Designing a minibinder against the copper chaperone CopZ

The target was the copper chaperone CopZ from Nocardioides.

Target sequence: MATTTHTWRVSGMHCTSCSILIDEAVEELDGVTSSTTSLKKKLTTVTLDPAVCEPDRVVDAIRDAGYEATPATEHDLTPTRRSWFRRRATS

Starting binder sequence: SNAEALLAPMRRVPSVDMLIRIMRRFMDPVRDVMENGPTERPVTPDDVRMMVAASREIGKSVPGGDSERFGRTQRELEDVAREFLRRNQ

Predicted structure:
């Protein structure tokens, strides 16, 4: 079983309920293992089996729920510690 | 008020089972905040009021065959909400 992870920036979310609604809508799709939506970061991260679920189906599910989804940027995908190596490069 | 911001998306949900899961899943961060304070999934009194209000409005349209199942979850949600609001207001 091979899964891949995909992240989208999502707009139109105003509360934790919105993030839950998105995760439930995405998790209804066949081939999706999990969906985690952060209201704080405005990101939805989905683990799916690409043999069953094309990532574009995730975008459609988010839009059908009433939100907008665009591909995550490099900035969005930076680990929670920003520039961690920058502080440690001189040691 | 932001009740419409949640209500419109919830009206688009295609099944009563999914609505029930959304309500149940919402209770988790609410309980978490009551037990542990600020968490990764923030919940405010307004968020809780919004979910309760949306569930009541949606409940008016739930088909009769599903009305009791929806109502049980709705009552559980309202119990959790009441405790949260008591502690945070």
């Amino acid at each position: 079983m091979a899964t891949t992870t995909h992240t989208w920036r999502v707009s139109g979310m105003h509360c934790t309920s919105c993030s839950i609604l998105i995760d439930e809508a995405v998790e209804e799709l066949d081939g999706v293992t999990s969906s985690t939506t952060s209201l704080k970061k405005k990101l939805t991260t989905v683990t799916l089996d690409p043999a069953v679920c094309e990532p574009d189906r995730v975008v459609d599910a988010i839009r059908d729920a009433g939100y907008e989804a665009t591909p995550a940027t490099e900035h969005d995908l930076t680990p929670t510690r920003r520039s961690w190596f920058r502080r440690r490069a001189t040691s | 008020s932001n009740a419409e911001a949640l209500l419109a998306p919830m009206r688009r949900v295609p099944s009563v089972d999914m609505l029930i899961r959304i309500m149940r899943r919402f209770m988790d961060p609410v309980r978490d905040v009551m037990e542990n304070g600020p968490t990764e999934r923030p919940v405010t009194p307004d968020d809780v009021r919004m979910m309760v209000a949306a569930s009541r409005e949606i409940g008016k349209s739930v088909p009769g065959g599903d009305s009791e199942r929806f109502g049980r979850t709705q009552r559980e949600l309202e119990d959790v909400a009441r405790e949260f609001l008591r502690r945070n207001q």

All structures and binding outcomes described here were predicted by computation, and none was measured.

1. The binder variant R12E/R25A came out far behind the starting design in the prediction. Binder R12, on helix 1, had hydrogen-bonded to the backbone of target D64, while R25, on helix 2, had lain against target I20 and E24 and formed salt bridges with D23, E24 and E27. The variant could not be placed reliably on the target. Removing positive charge opposite an acidic surface probably hurt, although the two substitutions could not be judged separately.

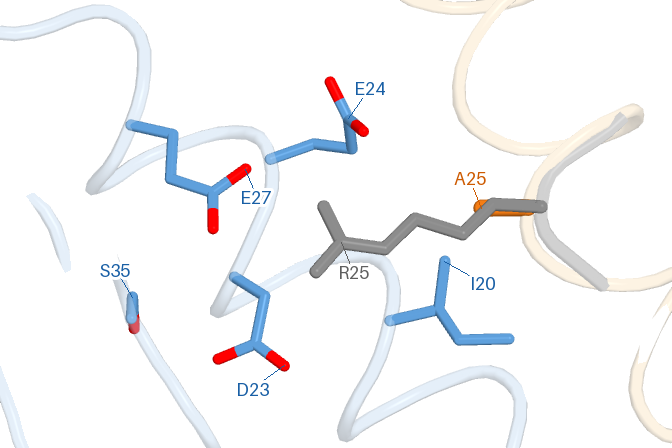
Binder R25A laid onto the earlier pose near target I20, D23, E24 and E27, with the old side chain in gray, the new one in orange and target residues in blue. Here and below, any dashes link polar atoms that lie close in one sampled model; only those that persist from model to model count as bonds in the text.

2. P9N/S55M came out ahead of the starting design. In binder helix 1, P9 had rested on target L21, whereas N9 hydrogen-bonded to the target's A65 backbone and to Y67, against which it also packed. Binder N2, L6 and M10 gained contacts with target H14, C15 and L21, respectively, while binder F26 lost target S17 and binder P29 lost target T16. Binder position 55 made no lasting contact before or after, so the new hydrogen bonds at position 9 were the likelier cause. Both substitutions were carried forward.

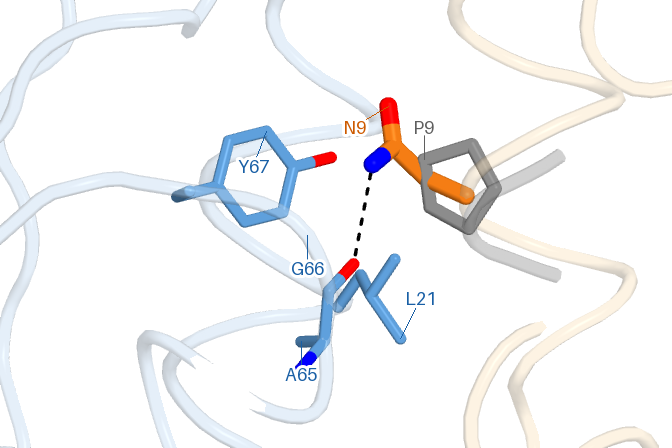
Binder P9N beside target L21, A65, G66 and Y67.

3. With N9Y/V13R, the design fell far behind the best design so far. The variant gave up the asparagine that bonded to target A65 and Y67, and it put a long, charged side chain in a binder loop where V13 had grazed target L21. No dependable model of the complex emerged, so crowding by the tyrosine and a charge beside leucine remained only possible explanations.

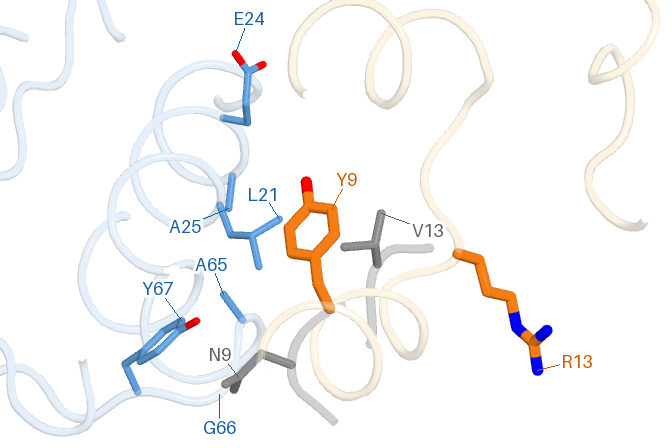
Binder N9Y/V13R with target L21, E24, A25, A65 and Y67.

4. R21K finished about level with the best design so far and was not kept. On binder helix 2, R21 had formed salt bridges with target E24 and E28, while lysine kept the bridge to E28 and simply lay against E24. Some other contacts lapsed, including the bridge from binder R25 to target D23. Either positive side chain appeared to serve at this position.

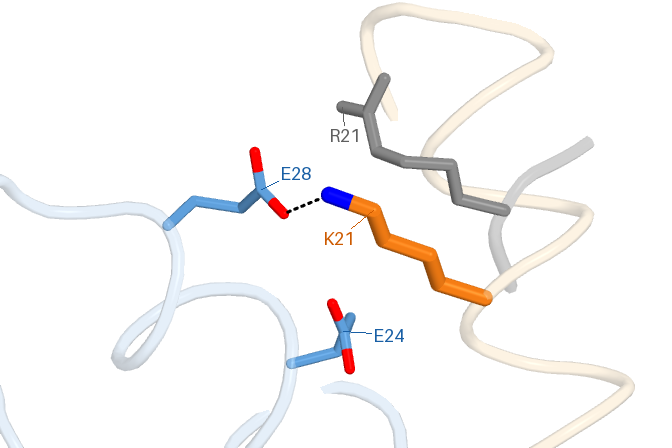
Binder R21K opposite target E24 and E28.

5. P29L moved ahead in the prediction and joined the best design so far. Binder P29 had by then no persistent contact, and leucine only brushed target T16 and I20. The larger change was in a binder loop, where R41 now lay against target T16 and I20 and hydrogen-bonded to the backbone of T37. Proline lacks the backbone amide hydrogen that a helix uses, so replacing it may have relaxed helix 2 and helped position that loop.

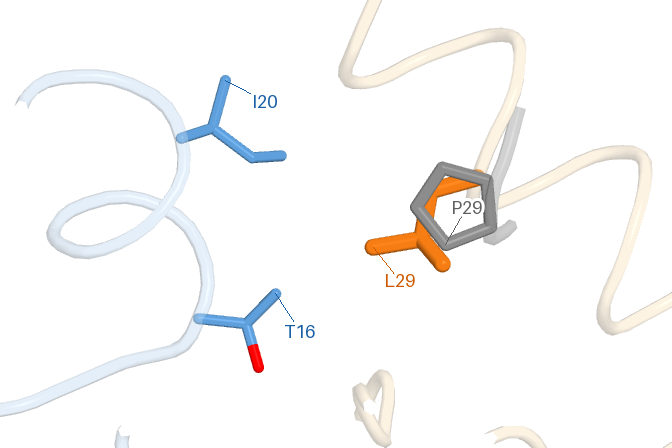
Binder P29L near target T16 and I20.

6. The prediction put N9L/R25N far behind the best design so far. Leucine could not supply the side-chain hydrogen bonds that binder N9 had made to target A65 and Y67, and a short, neutral asparagine could not replace the salt bridges from binder R25 to target D23, E24 and E27. Either loss might have explained why the variant found no convincing position on the target.

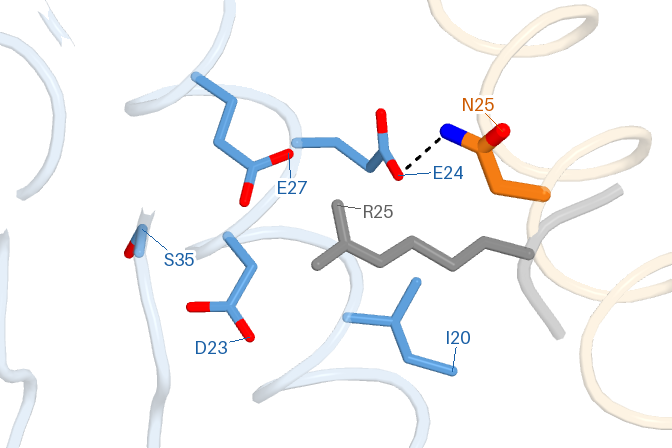
Binder R25N with target I20, D23, E24 and E27.

7. R12N/R41V also came out far behind. Binder R12 had bonded to the backbone of target D64 and rested on A65 and G66, but asparagine scarcely reached D64. Binder R41 had packed against target T16 and I20, hydrogen-bonded to S19 and the T37 backbone, and paired with D23, whereas valine only skimmed T16. Binder N9 also lost its bond to target A65. Both replacements seemed too short to stand in for arginine, and valine offered no polar group.

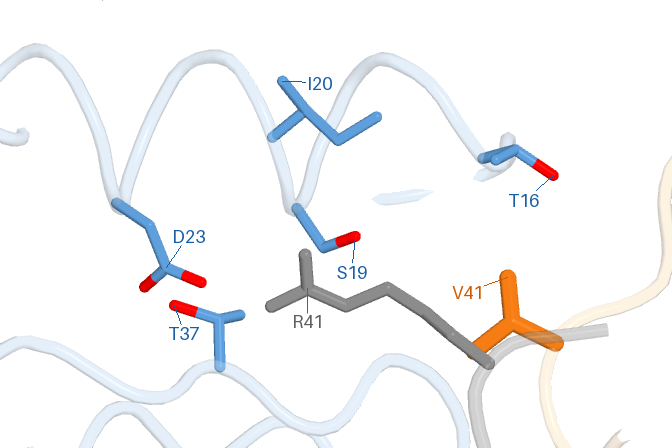
Binder R41V among target T16, S19, I20, D23 and T37.

8. R25Y/M51L trailed the best design so far by a wide margin. Tyrosine at binder position 25 still lay on target I20 but made no salt bridges with the acidic residues nearby. On binder helix 3, M51 had packed against target S17, which leucine hardly touched. Hydrogen bonds from binder N9 to target A65 and from binder R41 to target S19 disappeared too. The missing charge was a plausible cause, though M51L may have contributed.

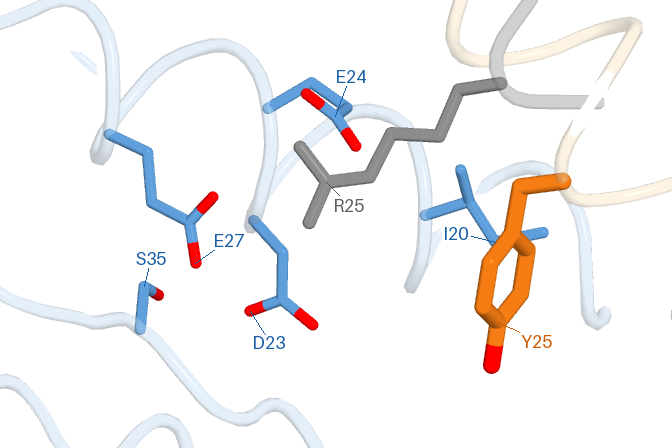
Binder R25Y facing target I20, D23, E24 and E27.

9. I22G/M51W landed far behind in the prediction, with no trustworthy arrangement of the complex. Binder I22 had sat against target L21 and E24, and binder M51 against target S17. Glycine probably left a gap in the nonpolar packing and loosened helix 2, while tryptophan may have been too large for the space beside target S17.

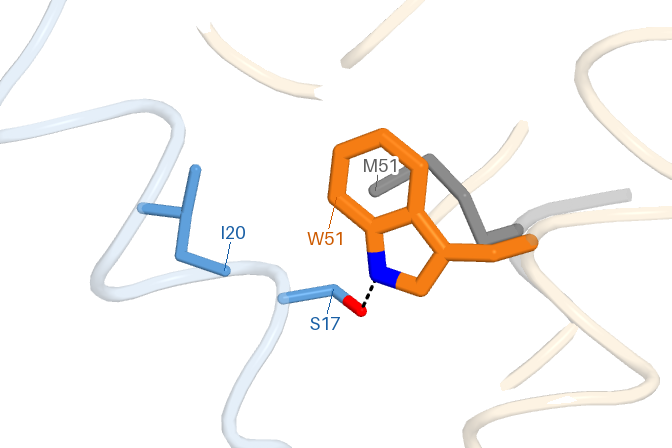
Binder M51W next to target S17 and I20.

10. F26Y/M51H came out ahead, and both substitutions entered the best design so far. Binder Y26 rested on target I20 as phenylalanine had, while H51 turned methionine's packing against target S17 into a hydrogen bond. Binder V13 settled onto target L21, binder M18 shifted its packing from target E24 to E28, and binder R41 left target I20. A polar partner for the serine hydroxyl was a reasonable explanation for the gain, but neither substitution was tried alone.

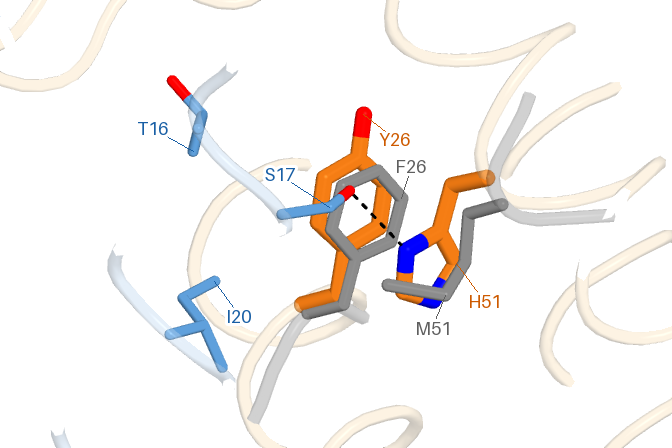
Binder F26Y/M51H alongside target T16, S17 and I20.

11. On its own, R25Q left the variant far behind the best design so far. Binder R25 had packed against target I20 and E24 while pairing with D23, E24 and E27, but glutamine made only glancing contact with I20 and E24. Binder N9 and R41 also lost their hydrogen bonds to the target backbone. Polarity alone was apparently insufficient here, and the arginine's reach and charge may have steadied the wider interface.

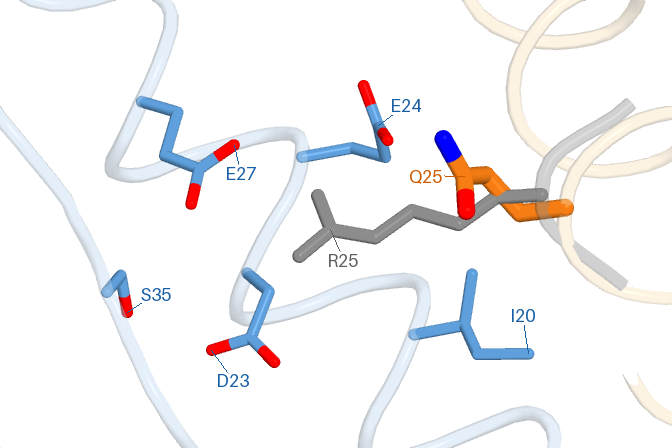
Binder R25Q across from target I20, D23, E24 and E27.

12. R25G/R41L ended far behind in the prediction. Glycine at binder position 25 held no lasting contact with the target. Binder L41 lay against target H14 and L39, in place of the arginine's polar links to S19, D23 and T37, and the binder as a whole sat differently. Both arginines had paired with the target's acidic patch, so losing them probably removed much of what had set the orientation.

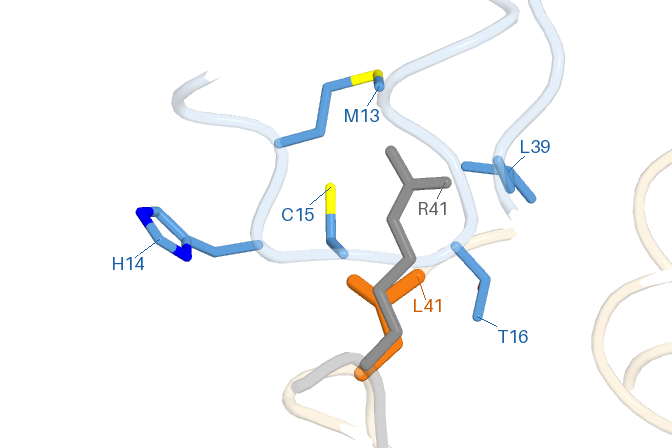
Binder R41L near target H14, C15, T16 and L39, with the old binder laid onto the new pose.

13. Next came R25L/L29Y, which fell far behind the best design so far. Leucine at binder position 25 could in principle have covered target I20, but it could not pair with D23, E24 or E27. Tyrosine added bulk where binder L29 had lightly touched target T16 and I20. No reliable placement was found, so the tyrosine's effect was unclear, and losing the arginine could have been enough.

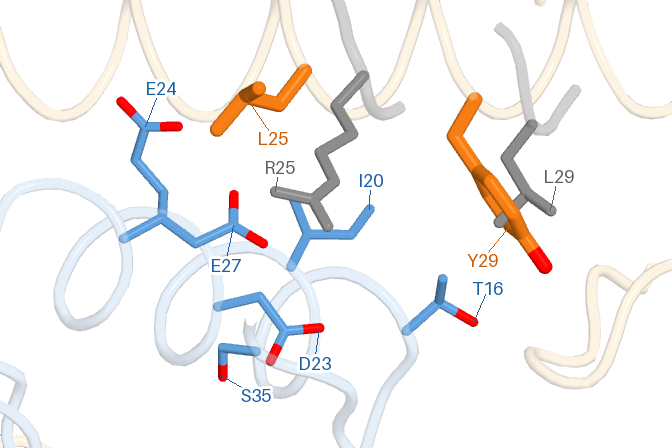
Binder R25L/L29Y with target T16, I20, D23, E24 and E27.

14. Y26W/M50W came out far behind as well. Binder W26 stayed on target I20, and W50, on helix 3, kept methionine's contact with target C15 while adding S17. Elsewhere, binder N2, V13 and R21 lost their packing against target H14, L21 and E24, respectively. One or both of the large rings may have been accommodated at the expense of the fit farther away.

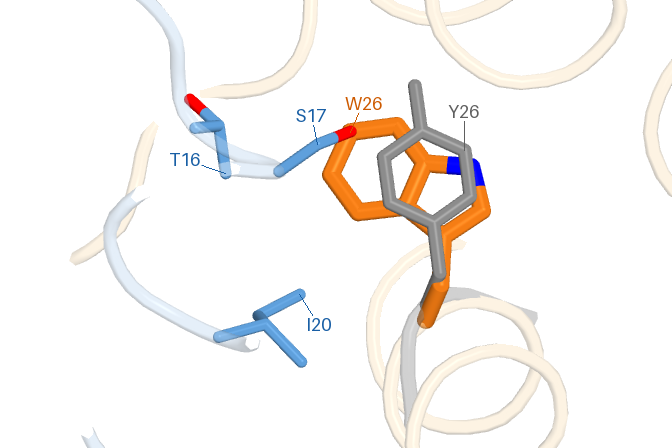
Binder Y26W beside target T16, S17 and I20.

15. The prediction placed M18H/L29F far behind the best design so far. Binder M18 had lain against target A25 and E28, whereas histidine packed against and hydrogen-bonded to E28 but left A25. Binder F29 made fuller contact with target T16 and I20 than leucine had, while binder V13 came off target L21. Lost nonpolar packing may have mattered, but the contacts did not readily explain so large a setback.

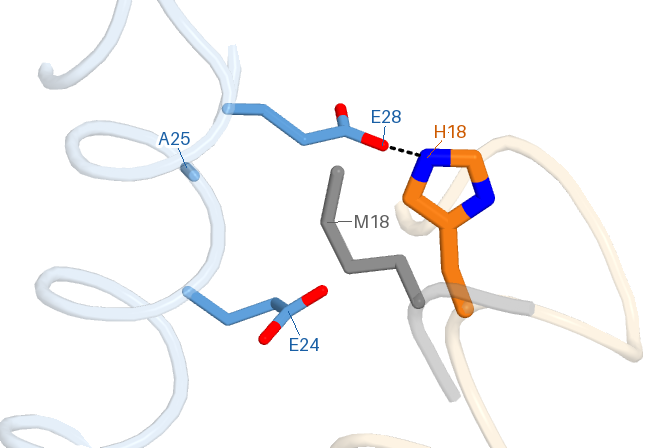
Binder M18H near target E24, A25 and E28.

16. With M10N/E40F, the variant finished far behind. Binder M10 had rested on target L21, and asparagine kept no steady hold there. In the binder loop, E40 had grazed target S38, while phenylalanine lay on T36. Some contacts appeared, including a salt bridge from binder R12 to target D64, but binder N2, L6 and N9 lost their links to target H14, C15 and A65, respectively. This pattern suggested that helix 1 had become less well seated, although E40F could have shared the blame.

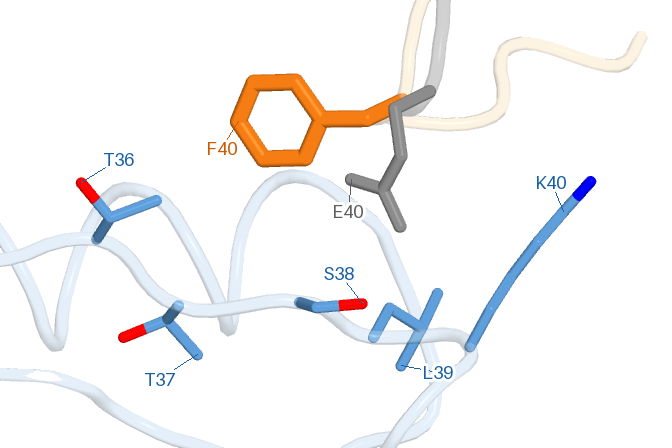
Binder E40F along target T36, T37, S38, L39 and K40.

17. R25Y, this time alone, came out far behind the best design so far. Binder R25 had combined packing on target I20 and E24 with salt bridges to D23, E24 and E27, and with tyrosine there the complex could not be modelled with confidence. As with glutamine, a neutral side chain seemed unable to satisfy this acidic patch.

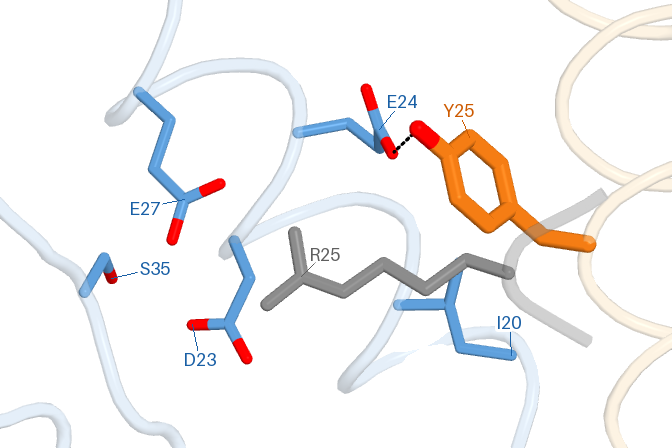
Binder R25Y with target I20, D23, E24, E27 and S35.

The best design overall was variant 10, which carried P9N/F26Y/P29L/M51H/S55M and came out far ahead of the starting design, with a confidently predicted interface.

Final binder sequence: SNAEALLANMRRVPSVDMLIRIMRRYMDLVRDVMENGPTERPVTPDDVRMHVAAMREIGKSVPGGDSERFGRTQRELEDVAREFLRRNQ

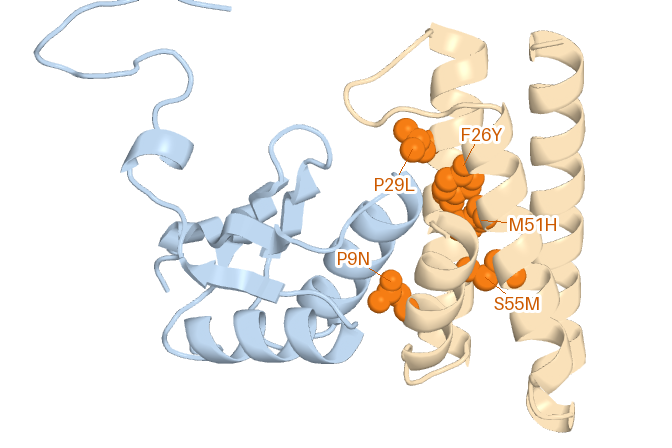
The whole final complex, with the target in pale blue, the binder in pale orange and the side chains that differ from the start as orange spheres.

The predictions favored, most clearly, positive charge facing the target's D23, E24, E27 and E28. Binder position 25 called for arginine, since every variant that replaced it fell far behind, including those with glutamine or tyrosine alone. Binder position 21 accepted either arginine or lysine. Arginine also appeared to suit binder position 41, reaching target S19, D23 and T37, and position 12, reaching the backbone of target D64, though that evidence came from paired substitutions.

Beside those charges, the favored design covered target I20, L21 and A25 with binder M10, V13, M18, I22 and the ring of Y26, while binder L6 and M50 met target C15. It offered modestly sized hydrogen-bonding side chains, asparagine at binder position 9 for target A65 and Y67 and histidine at 51 for target S17, and it had leucine in place of proline at 29. The predictions went against variants that removed the interface's positive charges, shortened the nonpolar side chains at binder positions 10 or 22, or introduced tryptophan at 26, 50 or 51, although the shortenings and tryptophans were never tried alone. A new local contact was no guarantee of better predicted binding when established contacts slipped elsewhere.